The target is a polymerase nucleotidyl transferase domain-containing protein from Nocardioides: MTGKRARVLEPETFSGAGPRAEALLRHRDEVLDVVQSYGGRDVHVFGSVARGTDHDGSDIDLVFFEDRPVSLLASLWMHRQLNEILGASVDVFAAGELPPRTLDAIAPDAVLL

The starting binder is an antibody Fv with a heavy chain (HC) and a light chain (LC): VH: EVQLQQSGTVLARPGTSVKMSCKASGYTSRYDEVHWVKQRPGQGLEWIGSILPSINLINYKQKFKGKAKLTAVTSASTAYMEVNSLTNEDSAVYYCTRSNVQTQEEYWGQGTLVTVSA VL: DIQMTQTTSSLSASLGDRVTIGCRASQDVDIYLNWYQQKPDGAVRLLIYYASNLASGVPSRFSGSGSGTHFSLTISNLEQEDIGTYFCHQDYSIVATFGSGTKLEIK

Modelled complex:
Amino acid sequence: MTGKRARVLEPETFSGAGPRAEALLRHRDEVLDVVQSYGGRDVHVFGSVARGTDHDGSDIDLVFFEDRPVSLLASLWMHRQLNEILGASVDVFAAGELPPRTLDAIAPDAVLL
Amino acid sequence: EVQLQQSGTVLARPGTSVKMSCKASGYTSRYDEVHWVKQRPGQGLEWIGSILPSINLINYKQKFKGKAKLTAVTSASTAYMEVNSLTNEDSAVYYCTRSNVQTQEEYWGQGTLVTVSA
Amino acid sequence: DIQMTQTTSSLSASLGDRVTIGCRASQDVDIYLNWYQQKPDGAVRLLIYYASNLASGVPSRFSGSGSGTHFSLTISNLEQEDIGTYFCHQDYSIVATFGSGTKLEIK
Repeated sequence: MTGKRARVLEPETFSGAGPRAEALLRHRDEVLDVVQSYGGRDVHVFGSVARGTDHDGSDIDLVFFEDRPVSLLASLWMHRQLNEILGASVDVFAAGELPPRTLDAIAPDAVLL
Repeated sequence: EVQLQQSGTVLARPGTSVKMSCKASGYTSRYDEVHWVKQRPGQGLEWIGSILPSINLINYKQKFKGKAKLTAVTSASTAYMEVNSLTNEDSAVYYCTRSNVQTQEEYWGQGTLVTVSA
Repeated sequence: DIQMTQTTSSLSASLGDRVTIGCRASQDVDIYLNWYQQKPDGAVRLLIYYASNLASGVPSRFSGSGSGTHFSLTISNLEQEDIGTYFCHQDYSIVATFGSGTKLEIK
């Protein structure tokens, strides 16, 4: 547990233009509300959607920050709700559950939603 | 219990390529990361690279960039490594591991022996 | 790349002994240091993750300690099945690295 990083990855606001980016922007407030209802904050987009290279088959990759661990059950419900809202495959990660090396690897692409 | 089954022994000629596989029996998680490790006869373990298939995050040790190529087919719970331009220095046992980055549960394959000879 | 140094390449001990294997990182790796055991038949398993956490199914006679750049693995009450080679491993950086290994033999 010690050594986990909790930070806002990047201050830029997300403004992508691909089909997954458009879905994400259309439902932005709904996504933020779902994550917040489970104790998350500072939702970031990364991967192809954040880079602007997404297409119809792309996953939507999200990372959020939490002050307390999100339970396994809550995580499963969050995934289900986000997939339904966005009509796409969503990979959502709690930053505190990722190794620092993984956070470091995604940081260059990450953009605040 | 998760088991990793790696593909069989390869006898190869210099200058050719080999593609080896690592199949998990049982569950896959978006948190699963696959690592590849080289061990030459009588030597220690050398990390080659990793793939986190859920986000297609791939990393290599510098000496293996362009030499090894990592891929995965998540629907088949199978990761692959291709090693090109084989030389005698590539003769080794190659292990795969599957590690859940959230829980730190980790499993090792039995290894694939690659022998490169003229 | 972060170099991992295990200065002791082989170590001989008796059944029931307490054995300590050291590992030093060339840079601060926080707690992101793992220990692996390779049996004589080649099988590898994770023993310790994040410096001090015992992996599932590993006997409690194994323990790890340290942070930053200096780490150790301790085996209490050495048993015959503990014969093998022990590797430290950092995964703090994007590029992971192993130590050179310490071979443990029973006198």

Numbering is sequential along each chain, and binder residues carry an HC or LC label. All structures here are modeled, and every effect on binding is a computed estimate with no experiment behind it.

The site combines a hydrophobic patch (target F46, F93 and L98), bordered by acidic D59, D61 and D91, with a largely helical stretch from E97 to I106. HC R30, Y31 and I55 cover the patch. Along the stretch, HC Q102 meets target E97, HC V101 rests on P99, and HC L57 and LC I94 share A105. Target R101 forms salt bridges with HC E33 and LC D91, while the light chain also reaches the target's N-terminus. Each mutant is built on the best design so far, called the parent sequence.

The first mutant is HC S54R + LC I94L. The serine grazes target D59, D61, D91 and F93, and the isoleucine lies against A105. This variant is predicted to be a weaker binder than the parent sequence. It has no reliable pose, so contacts cannot explain the loss. Arginine might seem suited to such acidic neighbors, but its bulk, or the different branching of leucine, may fit poorly.

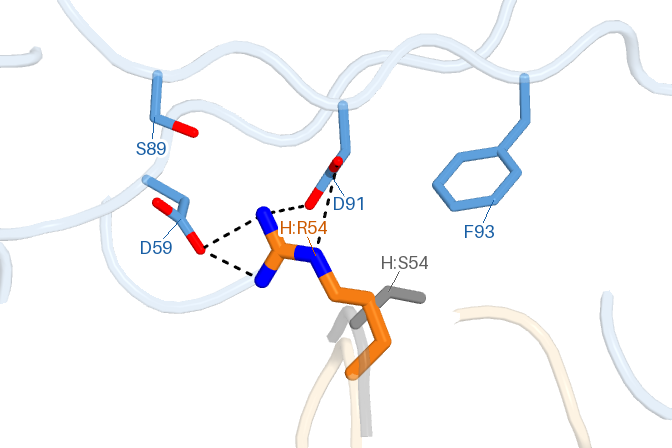
HC S54R is shown near target D59, S89, D91 and F93, with the old side chain gray, the new one orange and target residues blue. In every panel, a dashed line is a polar contact in that particular model; some don't hold up in repeat predictions, and the text doesn't count them.

HC S54D + HC I55F changes the same serine and the adjacent isoleucine, which sits against target F46, D61 and F93. Set against the parent sequence, its computed affinity comes out far behind. The binding geometry is uncertain. Aspartate could be repelled by the target's acids, and phenylalanine could crowd the patch, but the pair does not separate these possibilities.

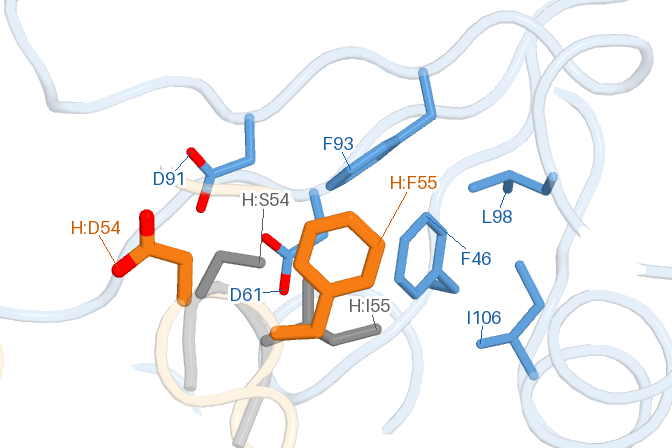
HC S54D + HC I55F is overlaid on the parent pose beside target F46, D61, D91, F93, L98 and I106.

HC Q102L replaces a CDR-H3 glutamine that lies against target E97 and hydrogen-bonds to it. The predicted result for binding is a gain over the parent sequence. Leucine keeps the contact without the hydrogen bond, perhaps because covering the glutamate's carbon stem is worth more than a bond for which water competes. Elsewhere, LC I94 reaches target R101, and HC R30 trades its contacts with target S75, V92 and F93 for a salt bridge to D91. The swap is carried forward.

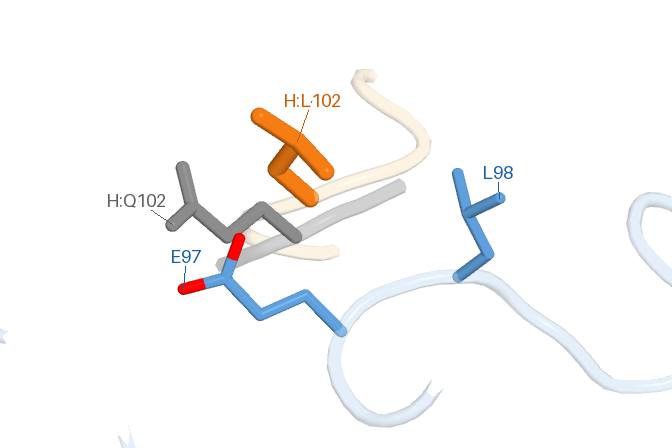
HC Q102L is shown with target E97 and L98.

In HC L57V + LC S93G, the original leucine contacts target A105 and the serine only brushes R101. The mutant's modeled grip is far looser than before. Valine still meets A105 and glycine still brushes R101, but LC I94 loses A105, while HC I55 picks up target D61. A shorter side chain may cover the helix less well, or glycine may make CDR-L3 too flexible.

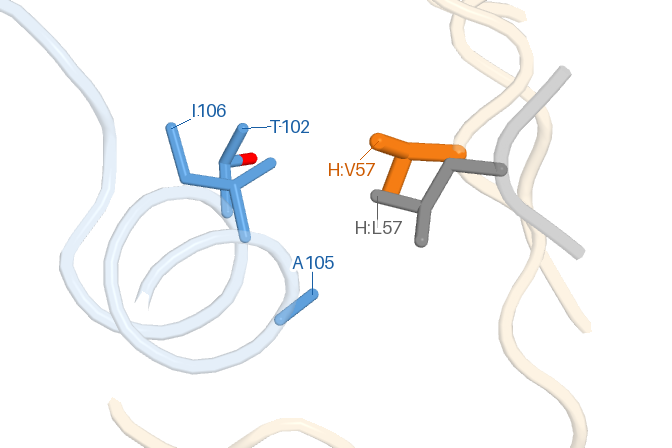
HC L57V is shown with target T102, A105 and I106.

HC L102Q + LC S93D exchanges the leucine on target E97 for the original glutamine and puts an acid in place of the serine near R101. Under these swaps, predicted affinity moves downward. The hydrogen bond to E97 returns, but the aspartate forms no salt bridge with R101. The loss agrees with the earlier preference for leucine at HC 102, although the aspartate's share is unknown.

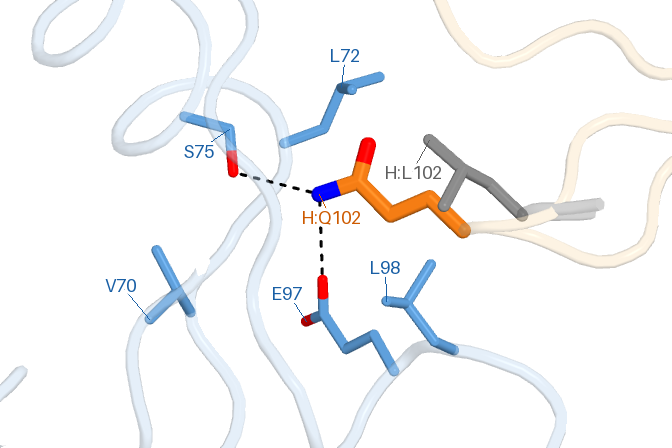
HC L102Q is shown with target V70, L72, S75, E97 and L98.

HC L52N + HC V101Y alters a leucine with no lasting target contact and the valine on target P99. With both in place, the binder roughly matches the parent sequence in predicted affinity. Tyrosine spreads across target E97, L98 and P99, HC R30 regains V92 and F93, and asparagine stays unengaged. Either the broader contact adds little or the other swap offsets it.

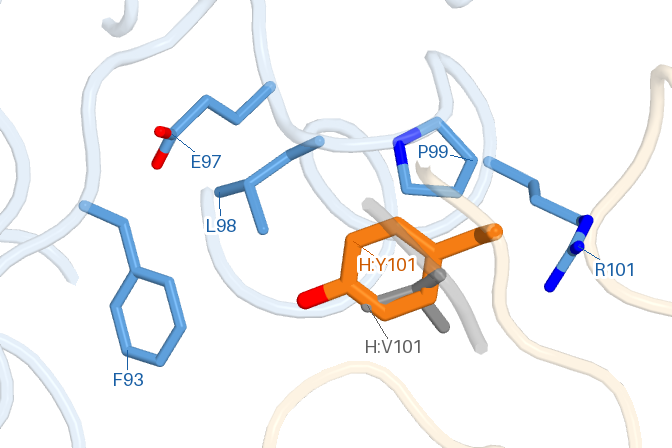
HC V101Y is shown with target F93, E97, L98, P99 and R101.

LC D30Y replaces a CDR-L1 aspartate that rests against target T2. This variant is predicted to bind about as well as the parent sequence. Tyrosine lies against target K4 instead, and LC Y32 picks up G3. Trading one N-terminal contact for another appears to be of little consequence.

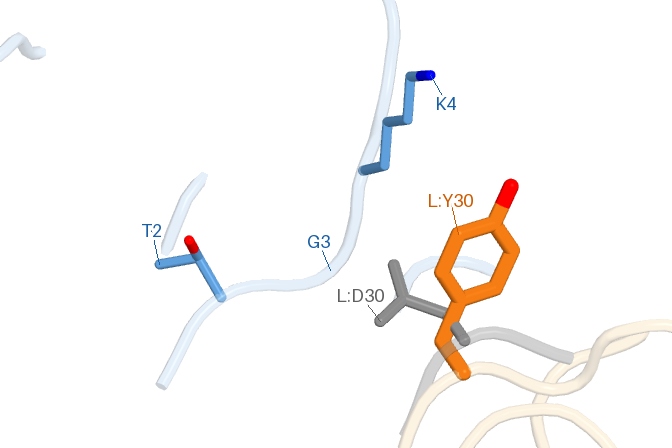
LC D30Y is shown with target T2, G3 and K4.

HC L102E + LC I94T changes the leucine on target E97 and the isoleucine that now spans R101, D104 and A105. Its computed affinity comes out far behind that of the parent sequence. Glutamate puts a negative charge close to E97, and threonine retains only the R101 contact. Charge repulsion and lost coverage of the helix are both plausible causes.

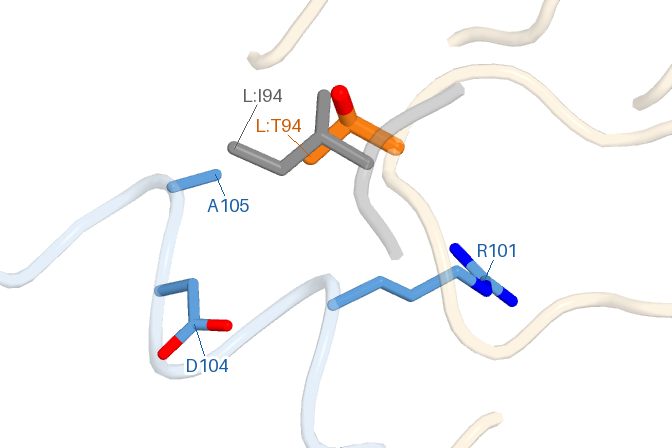
LC I94T is shown with target R101, D104 and A105.

LC D30E lengthens the acid beside target T2 by one methylene group. For binding, the prediction is near parity with the parent sequence. Glutamate makes no persistent contact with the target, which suggests, as the tyrosine did, that touching T2 from this position contributes little.

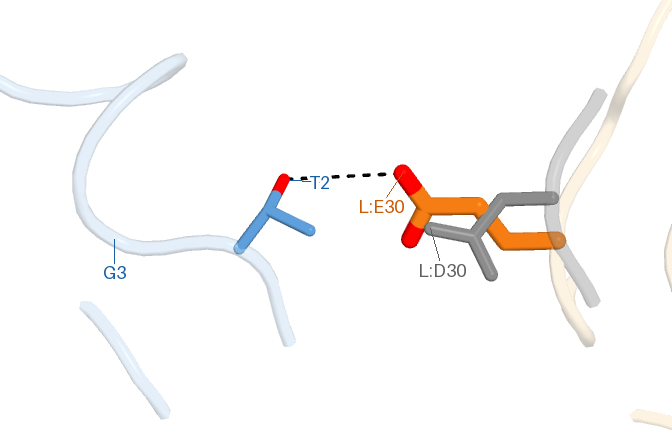
LC D30E is shown with target T2 and G3.

HC I55N puts a polar side chain of similar size in place of the isoleucine against target F46. The predicted grip is much looser than before. No dependable pose emerges, but this lone swap ties the loss to HC 55. The likely reason is that an amide, which prefers water or hydrogen-bond partners, is a poor substitute for hydrocarbon against a phenyl ring.

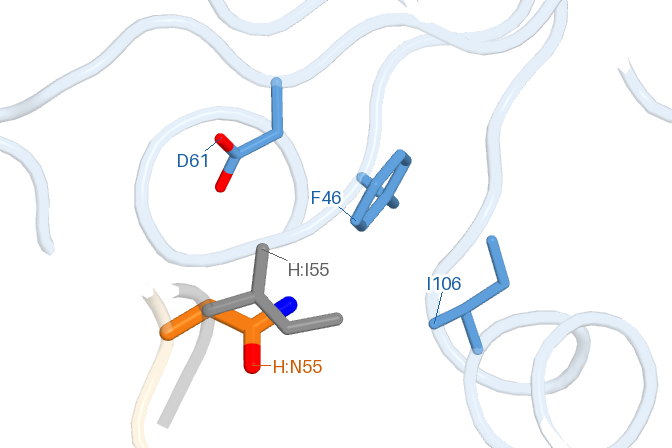
HC I55N is overlaid on the parent pose beside target F46, D61 and I106.

HC L57W + LC I94T changes both residues resting on target A105, the isoleucine also touching R101 and D104. Computed affinity moves sharply downward. The mutant cannot be placed with confidence. Tryptophan may be too large for the space by the helix, and threonine has now appeared in two large losses, though never alone.

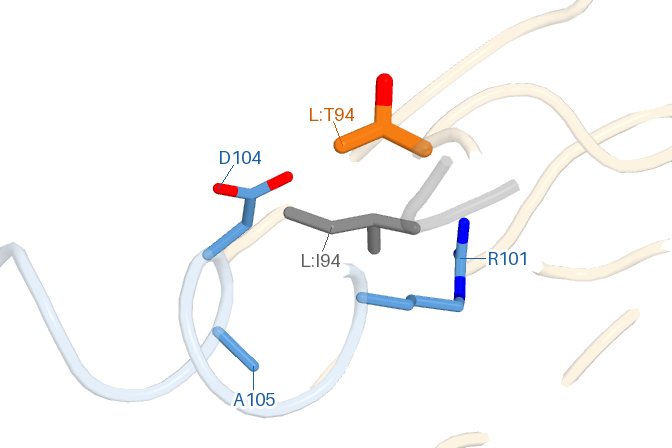
LC I94T is shown with target R101, D104 and A105.

HC I55N + HC L57G replaces the CDR-H2 side chains that meet target F46 and A105, respectively. With these swaps, the binder is expected to underperform the parent sequence by a wide margin. Its pose is again unresolved. Asparagine alone already causes a large loss, so the effect of removing the leucine side chain cannot be read from this pair.

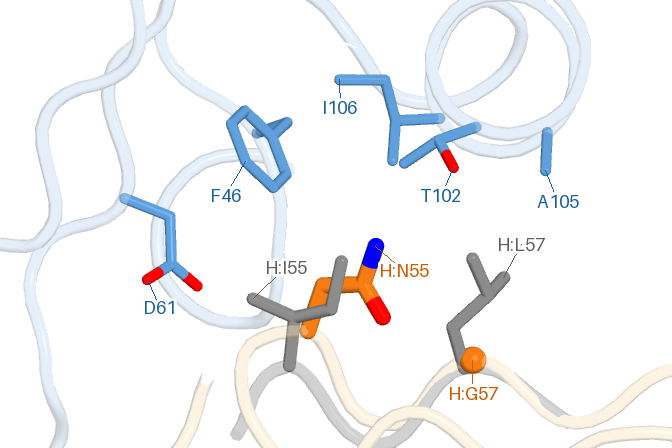
HC I55N + HC L57G is overlaid on the parent pose beside target F46, D61, T102, A105 and I106.

HC S54N + LC S93R exchanges two lightly engaged serines, the first near target D59 and D91, the second near R101. The variant is essentially no different from the parent sequence in predicted binding. Asparagine hydrogen-bonds to target D91 and arginine forms a salt bridge with D104, while LC I94 loses R101. The new polar bonds may only just repay that loss and the cost of shedding water. Neither swap is kept.

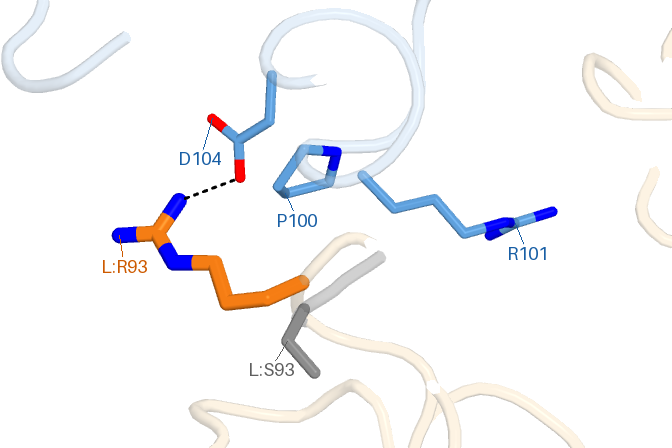
LC S93R is shown with target P100, R101 and D104.

HC L57Q changes only the leucine on target A105. Its modeled affinity comes out far behind the parent sequence's. Glutamine still touches A105, so the contacts alone do not explain the drop. Taken with the valine, tryptophan and glycine mutants, each of which carries a second swap, it suggests that this position needs both leucine's nonpolar character and its shape.

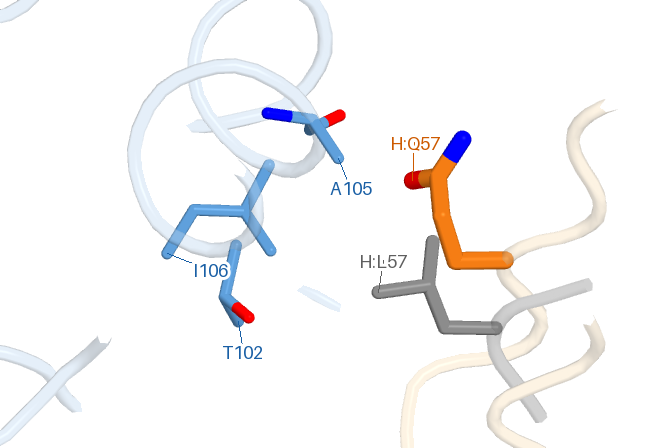
HC L57Q is shown with target T102, A105 and I106.

HC E33A replaces the CDR-H1 glutamate that forms a salt bridge with target R101. The predicted result is a large loss of binding relative to the parent sequence. There is no trustworthy pose to inspect, but alanine cannot make that bridge. The charge pair probably anchors the interface, and LC D91 apparently cannot do the job alone.

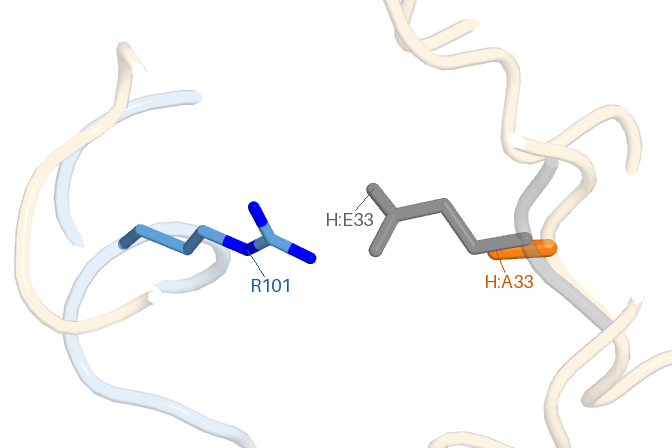
HC E33A is shown with target R101.

HC S99L + LC Y32E changes a CDR-H3 serine with no stable target contact and a tyrosine lying on target P100. The modeled grip is tighter than before. Leucine only skims target R101, and glutamate only skims P100. Farther away, HC R30 regains F93 and its hydrogen bond to the V92 backbone, HC Y31 hydrogen-bonds to E97, and LC I94 loses R101. Leucine may help seat the heavy-chain loops, or glutamate may suit the nearby positive charges of the target. Neither can take sole credit, and both are carried forward.

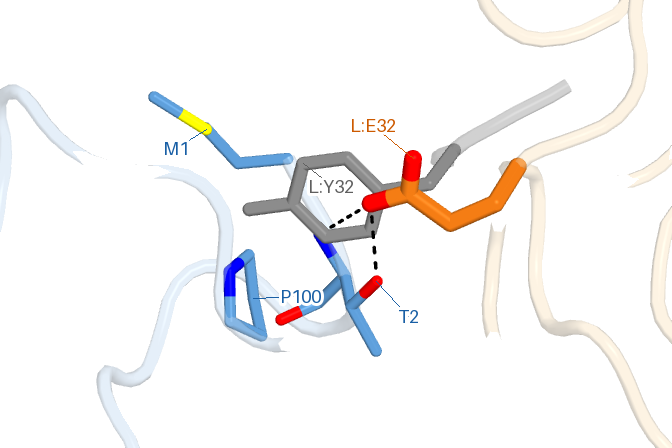
LC Y32E is shown with target M1, T2 and P100.

HC L52M replaces a CDR-H2 leucine that now just reaches target T102. Under this swap, predicted affinity moves upward. Methionine lightly touches target F93 and L98 as well as T102, while LC D30 gains K4 and LC I94 recovers R101. Its longer, flexible side chain may fill space at the edge of the hydrophobic patch, though such faint contacts make this tentative. The swap is kept.

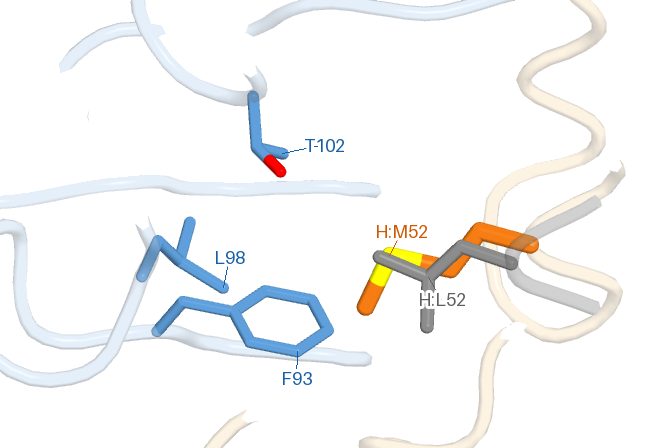
HC L52M is shown with target F93, L98 and T102.

The best design overall carries HC L52M + HC S99L + HC Q102L + LC Y32E. It has a confidently modeled interface and is predicted to bind far better than the starting antibody.

Its sequence is: VH: EVQLQQSGTVLARPGTSVKMSCKASGYTSRYDEVHWVKQRPGQGLEWIGSIMPSINLINYKQKFKGKAKLTAVTSASTAYMEVNSLTNEDSAVYYCTRLNVLTQEEYWGQGTLVTVSA VL: DIQMTQTTSSLSASLGDRVTIGCRASQDVDIELNWYQQKPDGAVRLLIYYASNLASGVPSRFSGSGSGTHFSLTISNLEQEDIGTYFCHQDYSIVATFGSGTKLEIK

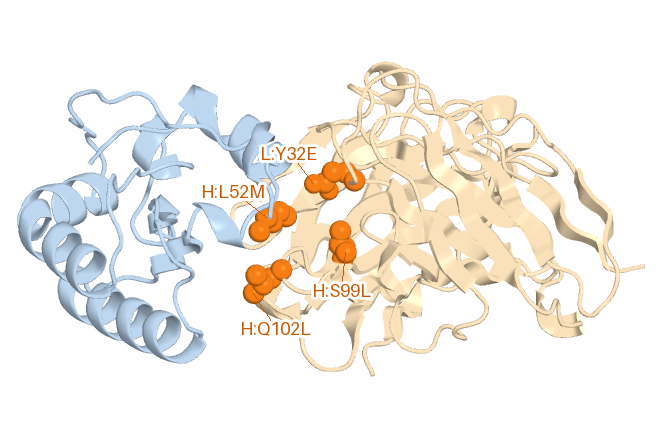
The final complex is shown with the target pale blue, the binder pale orange and the side chains that differ from the start as orange spheres.

The predictions favor a binder that meets target R101 with acids and covers the neighboring surfaces with well-fitted nonpolar side chains. Single swaps give the clearest support to glutamate at HC 33 for R101, isoleucine at HC 55 for F46, and leucine at HC 57 for A105. They also favor leucine over glutamine at HC 102, against target E97, and methionine over leucine at HC 52. HC L99 and LC E32 are supported only as a pair, and the case for keeping LC I94 on the helix also rests on double mutants. HC R30, HC Y31, LC D91 and LC Y92 contact the target in both the starting and final models, but their importance is untested.

LC 30 tolerates change, and the mutants that add contacts through HC N54, HC Y101 or LC R93 bring no net predicted gain. The models argue against removing the acid at HC 33 or putting polar residues at HC 55 or HC 57. More tentatively, they disfavor resizing those two side chains, placing a charge at HC 54, or setting an acid at HC 102 beside target E97.